Interviewer: A tryptophan on a strand, with more aromatic side chains nearby, marks this site on the ribosomal silencing factor RsfS from a Bacillota bacterium.

The target sequence is: MFMLKAVKLAGEAAEEKKAADIKILDISSRSSFTDYFILATGLNKIHTRAVADFVEETLAGQGVLPFSKGGYQEGEWILLDYLDFVVHIFTPEARDYYQLERLWHQD

The starting minibinder, 89 residues long, is: SEEEEEEELEIVEMIRILIAGLAEGYSKRIKKAKSKEERKKYKRTFKKRARFFEEVLEEPLKKEKSEEVEEEMKEVAKEIKRLISLFMQ

In silico complex, binder last:
């Protein structure tokens, strides 16, 4: 499984589960590693967990498992870390406060 | 306002929760790693994750922060620096 295929599949899974504002960011310019962030917004904490579950399930079906996970219980900012990419799933309030795109959008 | 400050403190606390969880998860994976190459990759990846959170805390996007929020952000950033140092030793 190539990493780019897994990144695209994660974005597609989030979209299928009705997440909003899905962005795939190439963050490799901040390191010597190939690296991606997938950003998605759920409607609320219940929906963010549902999106995270579906992304994880979809990738597991292709043999891709998370290395580390965080924030699931809280649900405001869920992080699925796959080493070569990270899936970030936010409530709208959290997405708006952090605006992670700002860190990479200019260059 | 007092409500706005409390919301901001909760957001900073989310970063603390996420970095603590990542540190714990990476620590477990490092202990179980089968080779020096795997341990080195995991340590460097943790450092990259932690530096991302430092940038989130340090980039001036939000303009008005109370002294309490600013102090909490500094404490979380200090903890992140400590964790990076620990993992790279």

How do they meet?

Designer: Two binder helices cover that tryptophan, the target's W77, and reach its acidic D35 and D81. Every structure and outcome here is predicted by a model, and none is measured. Each design makes substitutions in the template, the best binder so far.

Interviewer: What about Y26→M/K41→Y?

Designer: Y26, on the first helix, touches the target's F67 and hydrogen-bonds to its D81; K41, on the second, meets target L83. The design ranks worse. M26 keeps only F67, and Y41 just grazes L83. The lost hydrogen bond may be the cost.

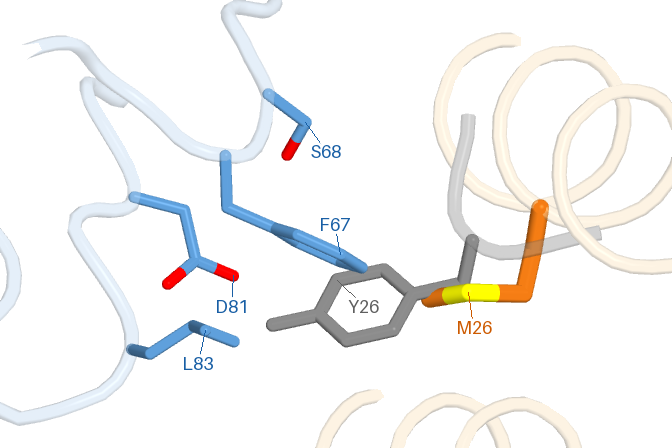
Y26→M near target F67, D81 and L83, with the old side chain gray, the new one orange and target residues blue. These views use one predicted model apiece and draw its polar contacts as dashes; the text counts only contacts that most of the models share.

Interviewer: And L18→I/Y42→W/F52→R?

Designer: L18 touches the target's G70 and W77, Y42 its F67 and L83, and F52 fills its hydrophobic pocket around F37, W77, L100 and W104. This ranks far worse, and the binder's placement becomes uncertain. Burying arginine's charge is a plausible cause, though any of the substitutions could contribute.

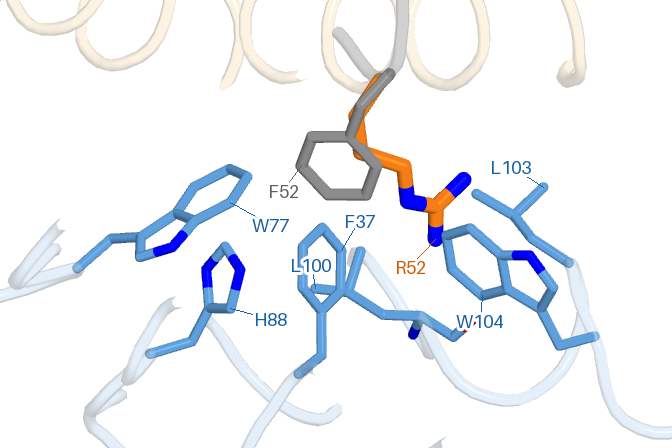
F52→R, laid onto the template's pose, among target F37, W77, L100 and W104.

Interviewer: What does M14→I/R29→H do?

Designer: M14 rests against target E74, while R29 touches target F67 and hydrogen-bonds to the backbone there and at P66. The ranking hardly moves. I14 adds target E76, and H29 keeps both interactions with F67, which may suffice.

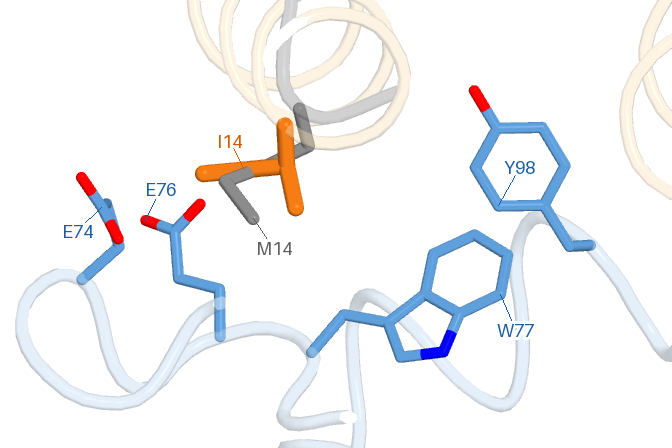
M14→I beside target E74 and E76.

Interviewer: How about R29→F/K43→M/K65→E?

Designer: R29 makes those backbone bonds; K43 and the loop residue K65 have no lasting target contact. Together the substitutions are predicted to destabilize the complex. E65 gains a hydrogen bond to target Y97, but F29 only leans on F67. Unlike arginine or histidine, its side chain cannot donate a hydrogen bond, which may explain the drop.

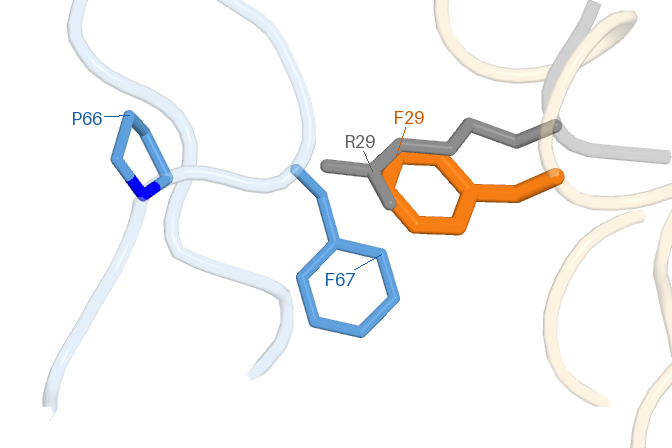
R29→F beside target P66 and F67.

Interviewer: What happens with T45→S/R49→N/E59→M?

Designer: On the second helix, T45 touches target L83, R49 forms salt bridges with target D35 and D81, and E59 meets target L103. The design ranks worse. S45 makes only faint contact, M59 adds target Q99, and N49 is left with a hydrogen bond to D81. A short, neutral amide probably serves this acidic patch poorly.

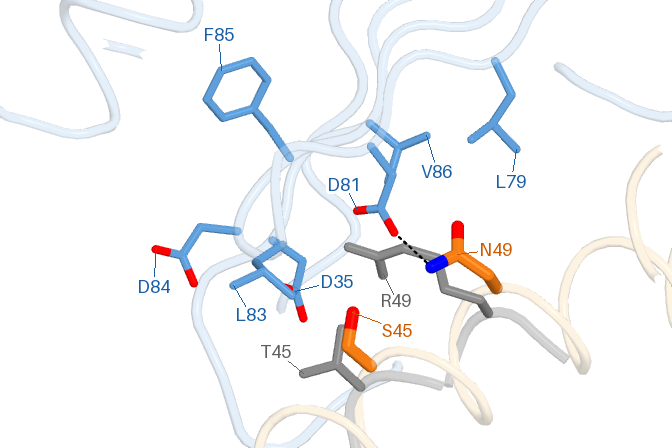
R49→N and T45→S near target D35, D81 and L83.

Interviewer: And I11→V/V56→I?

Designer: I11 lies against the target's Y97 and Y98, with a backbone hydrogen bond to Y98, which V56 also touches. The rank is about the same. V11 keeps both tyrosines without the bond, and I56 adds target L100, so small gains and losses may cancel.

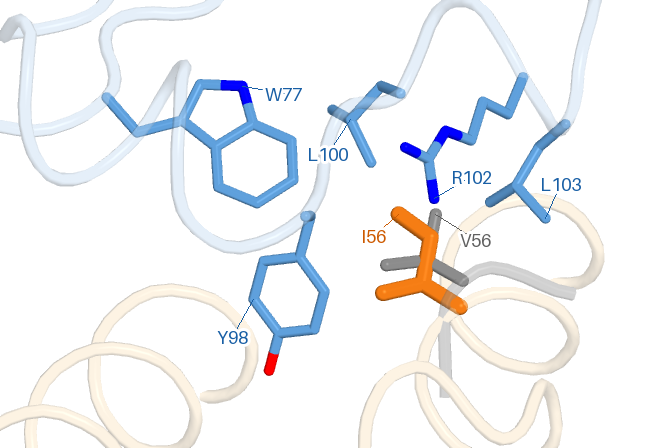
V56→I near target Y98 and L100.

Interviewer: What of I11→L/E59→W?

Designer: I11 sits by those tyrosines and E59 by target L103. No clear change results. L11 touches target A94 and Y97 and keeps the backbone bond, while W59 finds no new partner for its large ring.

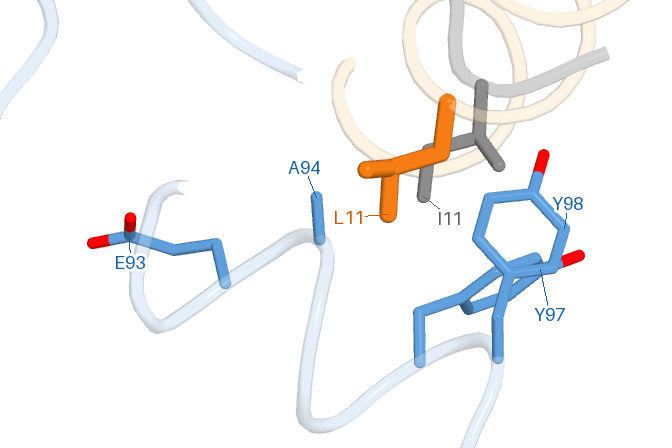
I11→L near target A94, Y97 and Y98.

Interviewer: How does K41→N/E59→D fare?

Designer: K41 contacts target L83, and E59 target L103. It ranks level with the template. N41 lets go, while D59 gains a salt bridge with target R102. These may offset each other, or both may matter little.

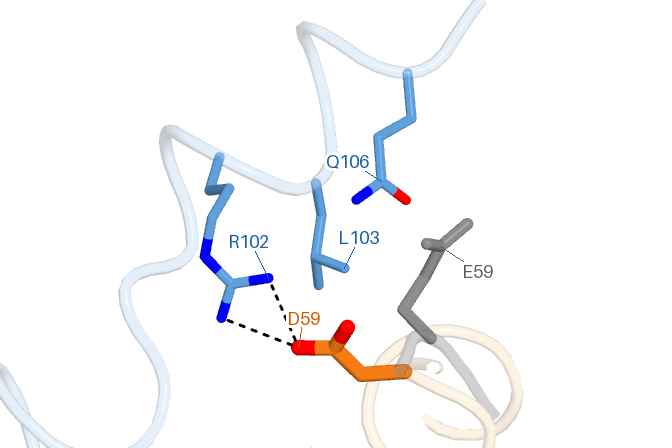
E59→D near target R102 and L103.

Interviewer: And F52→L/E59→K/K62→R?

Designer: F52 occupies the pocket, E59 touches target L103, and K62 has no regular partner. The ranking is essentially unchanged. L52 keeps only target F37 and L100, K59 brushes L103, and R62 stays free. The pocket apparently tolerates a smaller hydrophobic side chain.

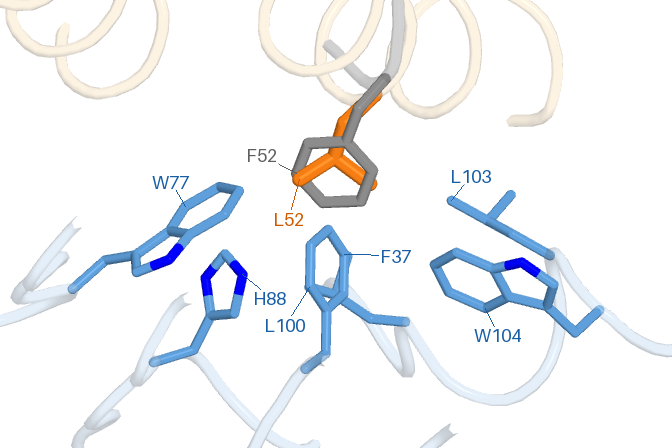
F52→L among target F37, W77, L100 and W104.

Interviewer: What about E7→K/R29→H?

Designer: E7 has no stable target contact, and R29 bonds to the target backbone at P66 and F67. Predicted stability stays much the same. K7 skims target E93, and H29 again holds the F67 bond, suggesting the one to P66 is dispensable.

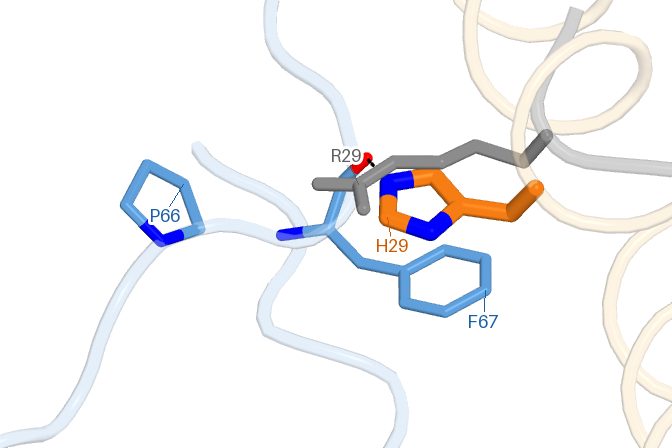
R29→H beside target P66 and F67.

Interviewer: And Y42→D/E59→D?

Designer: Y42 rests on the target's F67 and L83, E59 on its L103. The pair is predicted to destabilize the complex greatly. D42 loses both contacts, while D59 again pairs with target R102. Since E59→D appeared earlier without a net penalty, the likelier cause is a short, charged side chain replacing a ring beside hydrophobic partners.

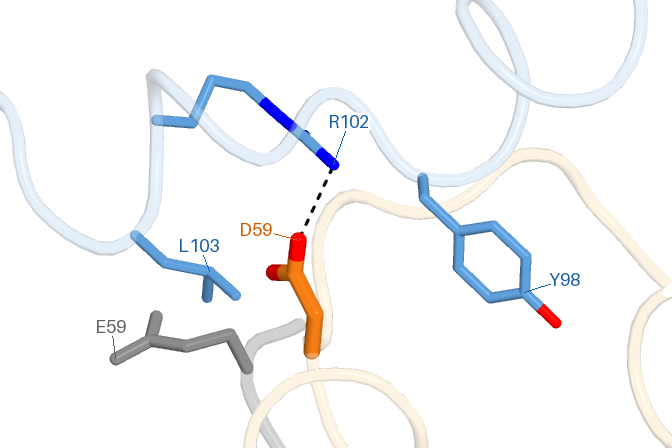
E59→D near target Y98, R102 and L103.

Interviewer: What comes of Y42→F/R49→K/K62→H?

Designer: Y42 touches target F67 and L83, R49 bridges target D35 and D81, and K62 is unengaged. This one ranks worse. F42 loses L83, K49 loses D35, and H62 contacts nothing consistently. Lysine keeps the charge but perhaps cannot span both acids as arginine's broad tip does; the change at 42 may share the blame.

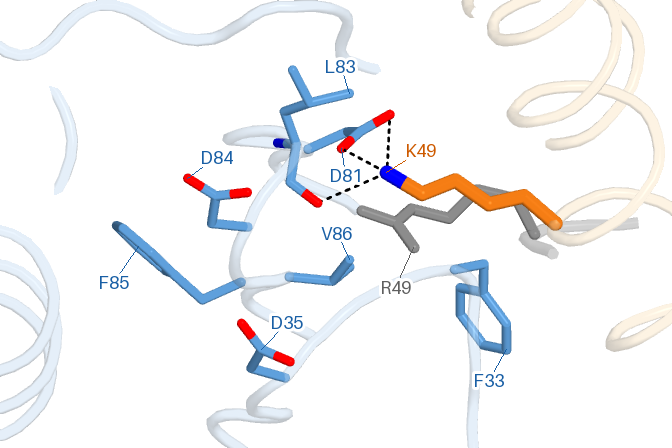
R49→K near target D35, D81 and L83.

Interviewer: How about E10→R/F52→M/V56→L?

Designer: E10 has no settled target contact, F52 fills the pocket, and V56 touches target Y98. The design ranks better and becomes the template. R10 forms a salt bridge with target E76, M52 keeps most of the pocket contacts, and L56 extends to target L100 and L103. Both the charge pairing and the new hydrophobic fit could help, and their shares cannot be separated.

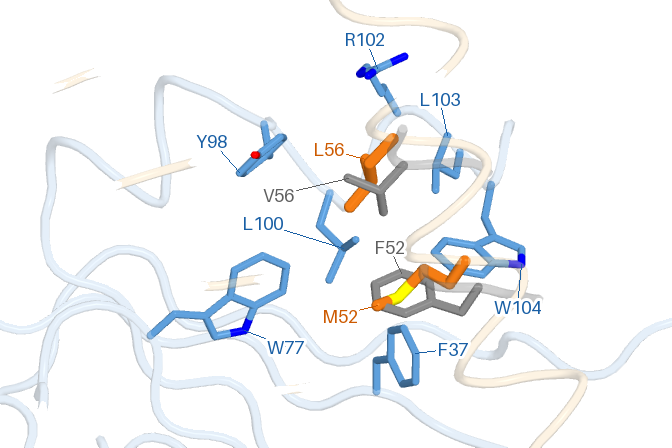
F52→M and V56→L among target F37, W77, Y98, L100 and L103.

Interviewer: And M14→I/E55→A on that template?

Designer: Here M14 touches target E76, and E55 target L103. The two designs rank about equally. I14 shifts to target E74 and A55 still meets L103, so neither original side chain seems essential.

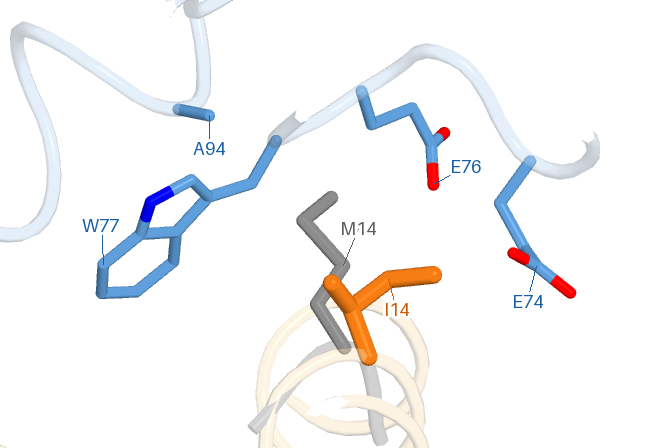
M14→I near target E74, E76 and W77.

Interviewer: What does I11→A/P60→L do?

Designer: I11 touches the target's Y97 and Y98, its backbone bond absent in this template, and P60 only grazes target R102. The substitutions are predicted to stabilize the complex, and both are carried forward. A11 regains the bond to Y98, while L60 and the backbone of target Y97 both find new partners: L60 rests against Y97, and binder K63 hydrogen-bonds to that backbone. Alanine may allow a closer approach, and replacing proline may relax the second helix.

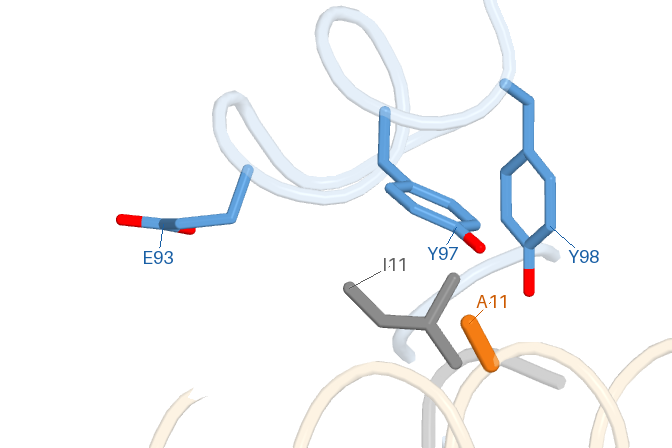
I11→A near target Y97 and Y98.

Interviewer: And A11→R/L22→R?

Designer: A11 sits against the target tyrosines, and L22 against target L79 and D81. The result ranks far worse, with the binder in a different pose. R11 now meets target L103 and W104, and R22 forms a salt bridge with D81. Long, charged side chains probably cannot fit where the nonpolar ones sat.

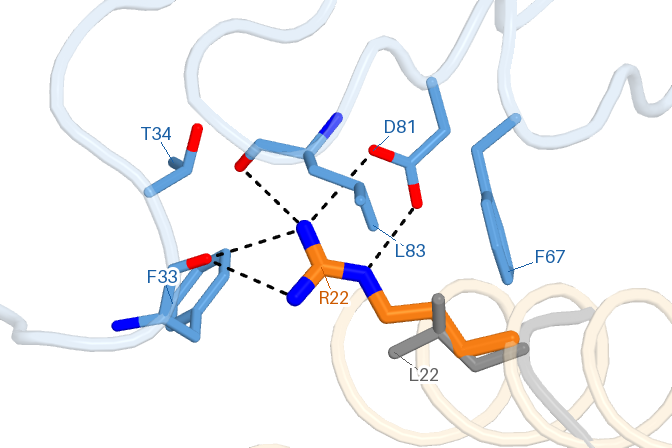
L22→R near target F33, D81 and L83, with the old binder laid onto the new pose.

Interviewer: What about Y26→Q/Y42→L?

Designer: Both tyrosines touch target F67. Y26 also meets target S68 and hydrogen-bonds to D81, while Y42 reaches target L83. A large destabilization is predicted. Q26 loses its target contacts and L42 keeps only F67, suggesting that this patch favors the rings.

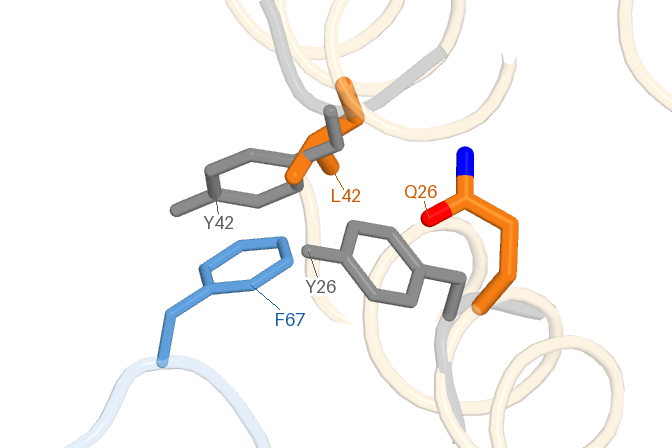
Y26→Q and Y42→L around target F67, with the old binder laid onto the new pose.

Interviewer: Which design ranks best overall?

Designer: The one carrying E10→R/I11→A/F52→M/V56→L/P60→L. It ranks far better than the start, and its interface is predicted with confidence.

Its sequence is: SEEEEEEELRAVEMIRILIAGLAEGYSKRIKKAKSKEERKKYKRTFKKRARMFEELLEELLKKEKSEEVEEEMKEVAKEIKRLISLFMQ

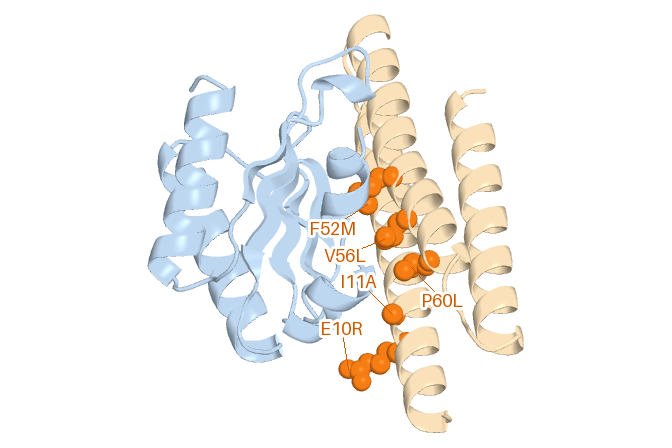
The final complex, with the target pale blue, the binder pale orange and side chains that differ from the start as orange spheres.

Interviewer: So what does this target want from a binder?

Designer: The predictions favor tyrosines at binder positions 26 and 42 around target F67, arginine at 49 between target D35 and D81, and a hydrogen-bond donor at 29. They favor hydrophobic side chains at 18, 22, 52 and 56 over the target's W77, L79 and L100. The best design also has arginine at 10 facing target E76, with alanine at 11 and leucine at 60 beside target Y97. Positions 14 and 59 appear tolerant.

Because the substitutions come in groups, each preference is an inference. The predictions argue against replacing those tyrosines, giving up either salt bridge at 49, or putting charge into the nonpolar contacts at 11, 22, 42 and 52.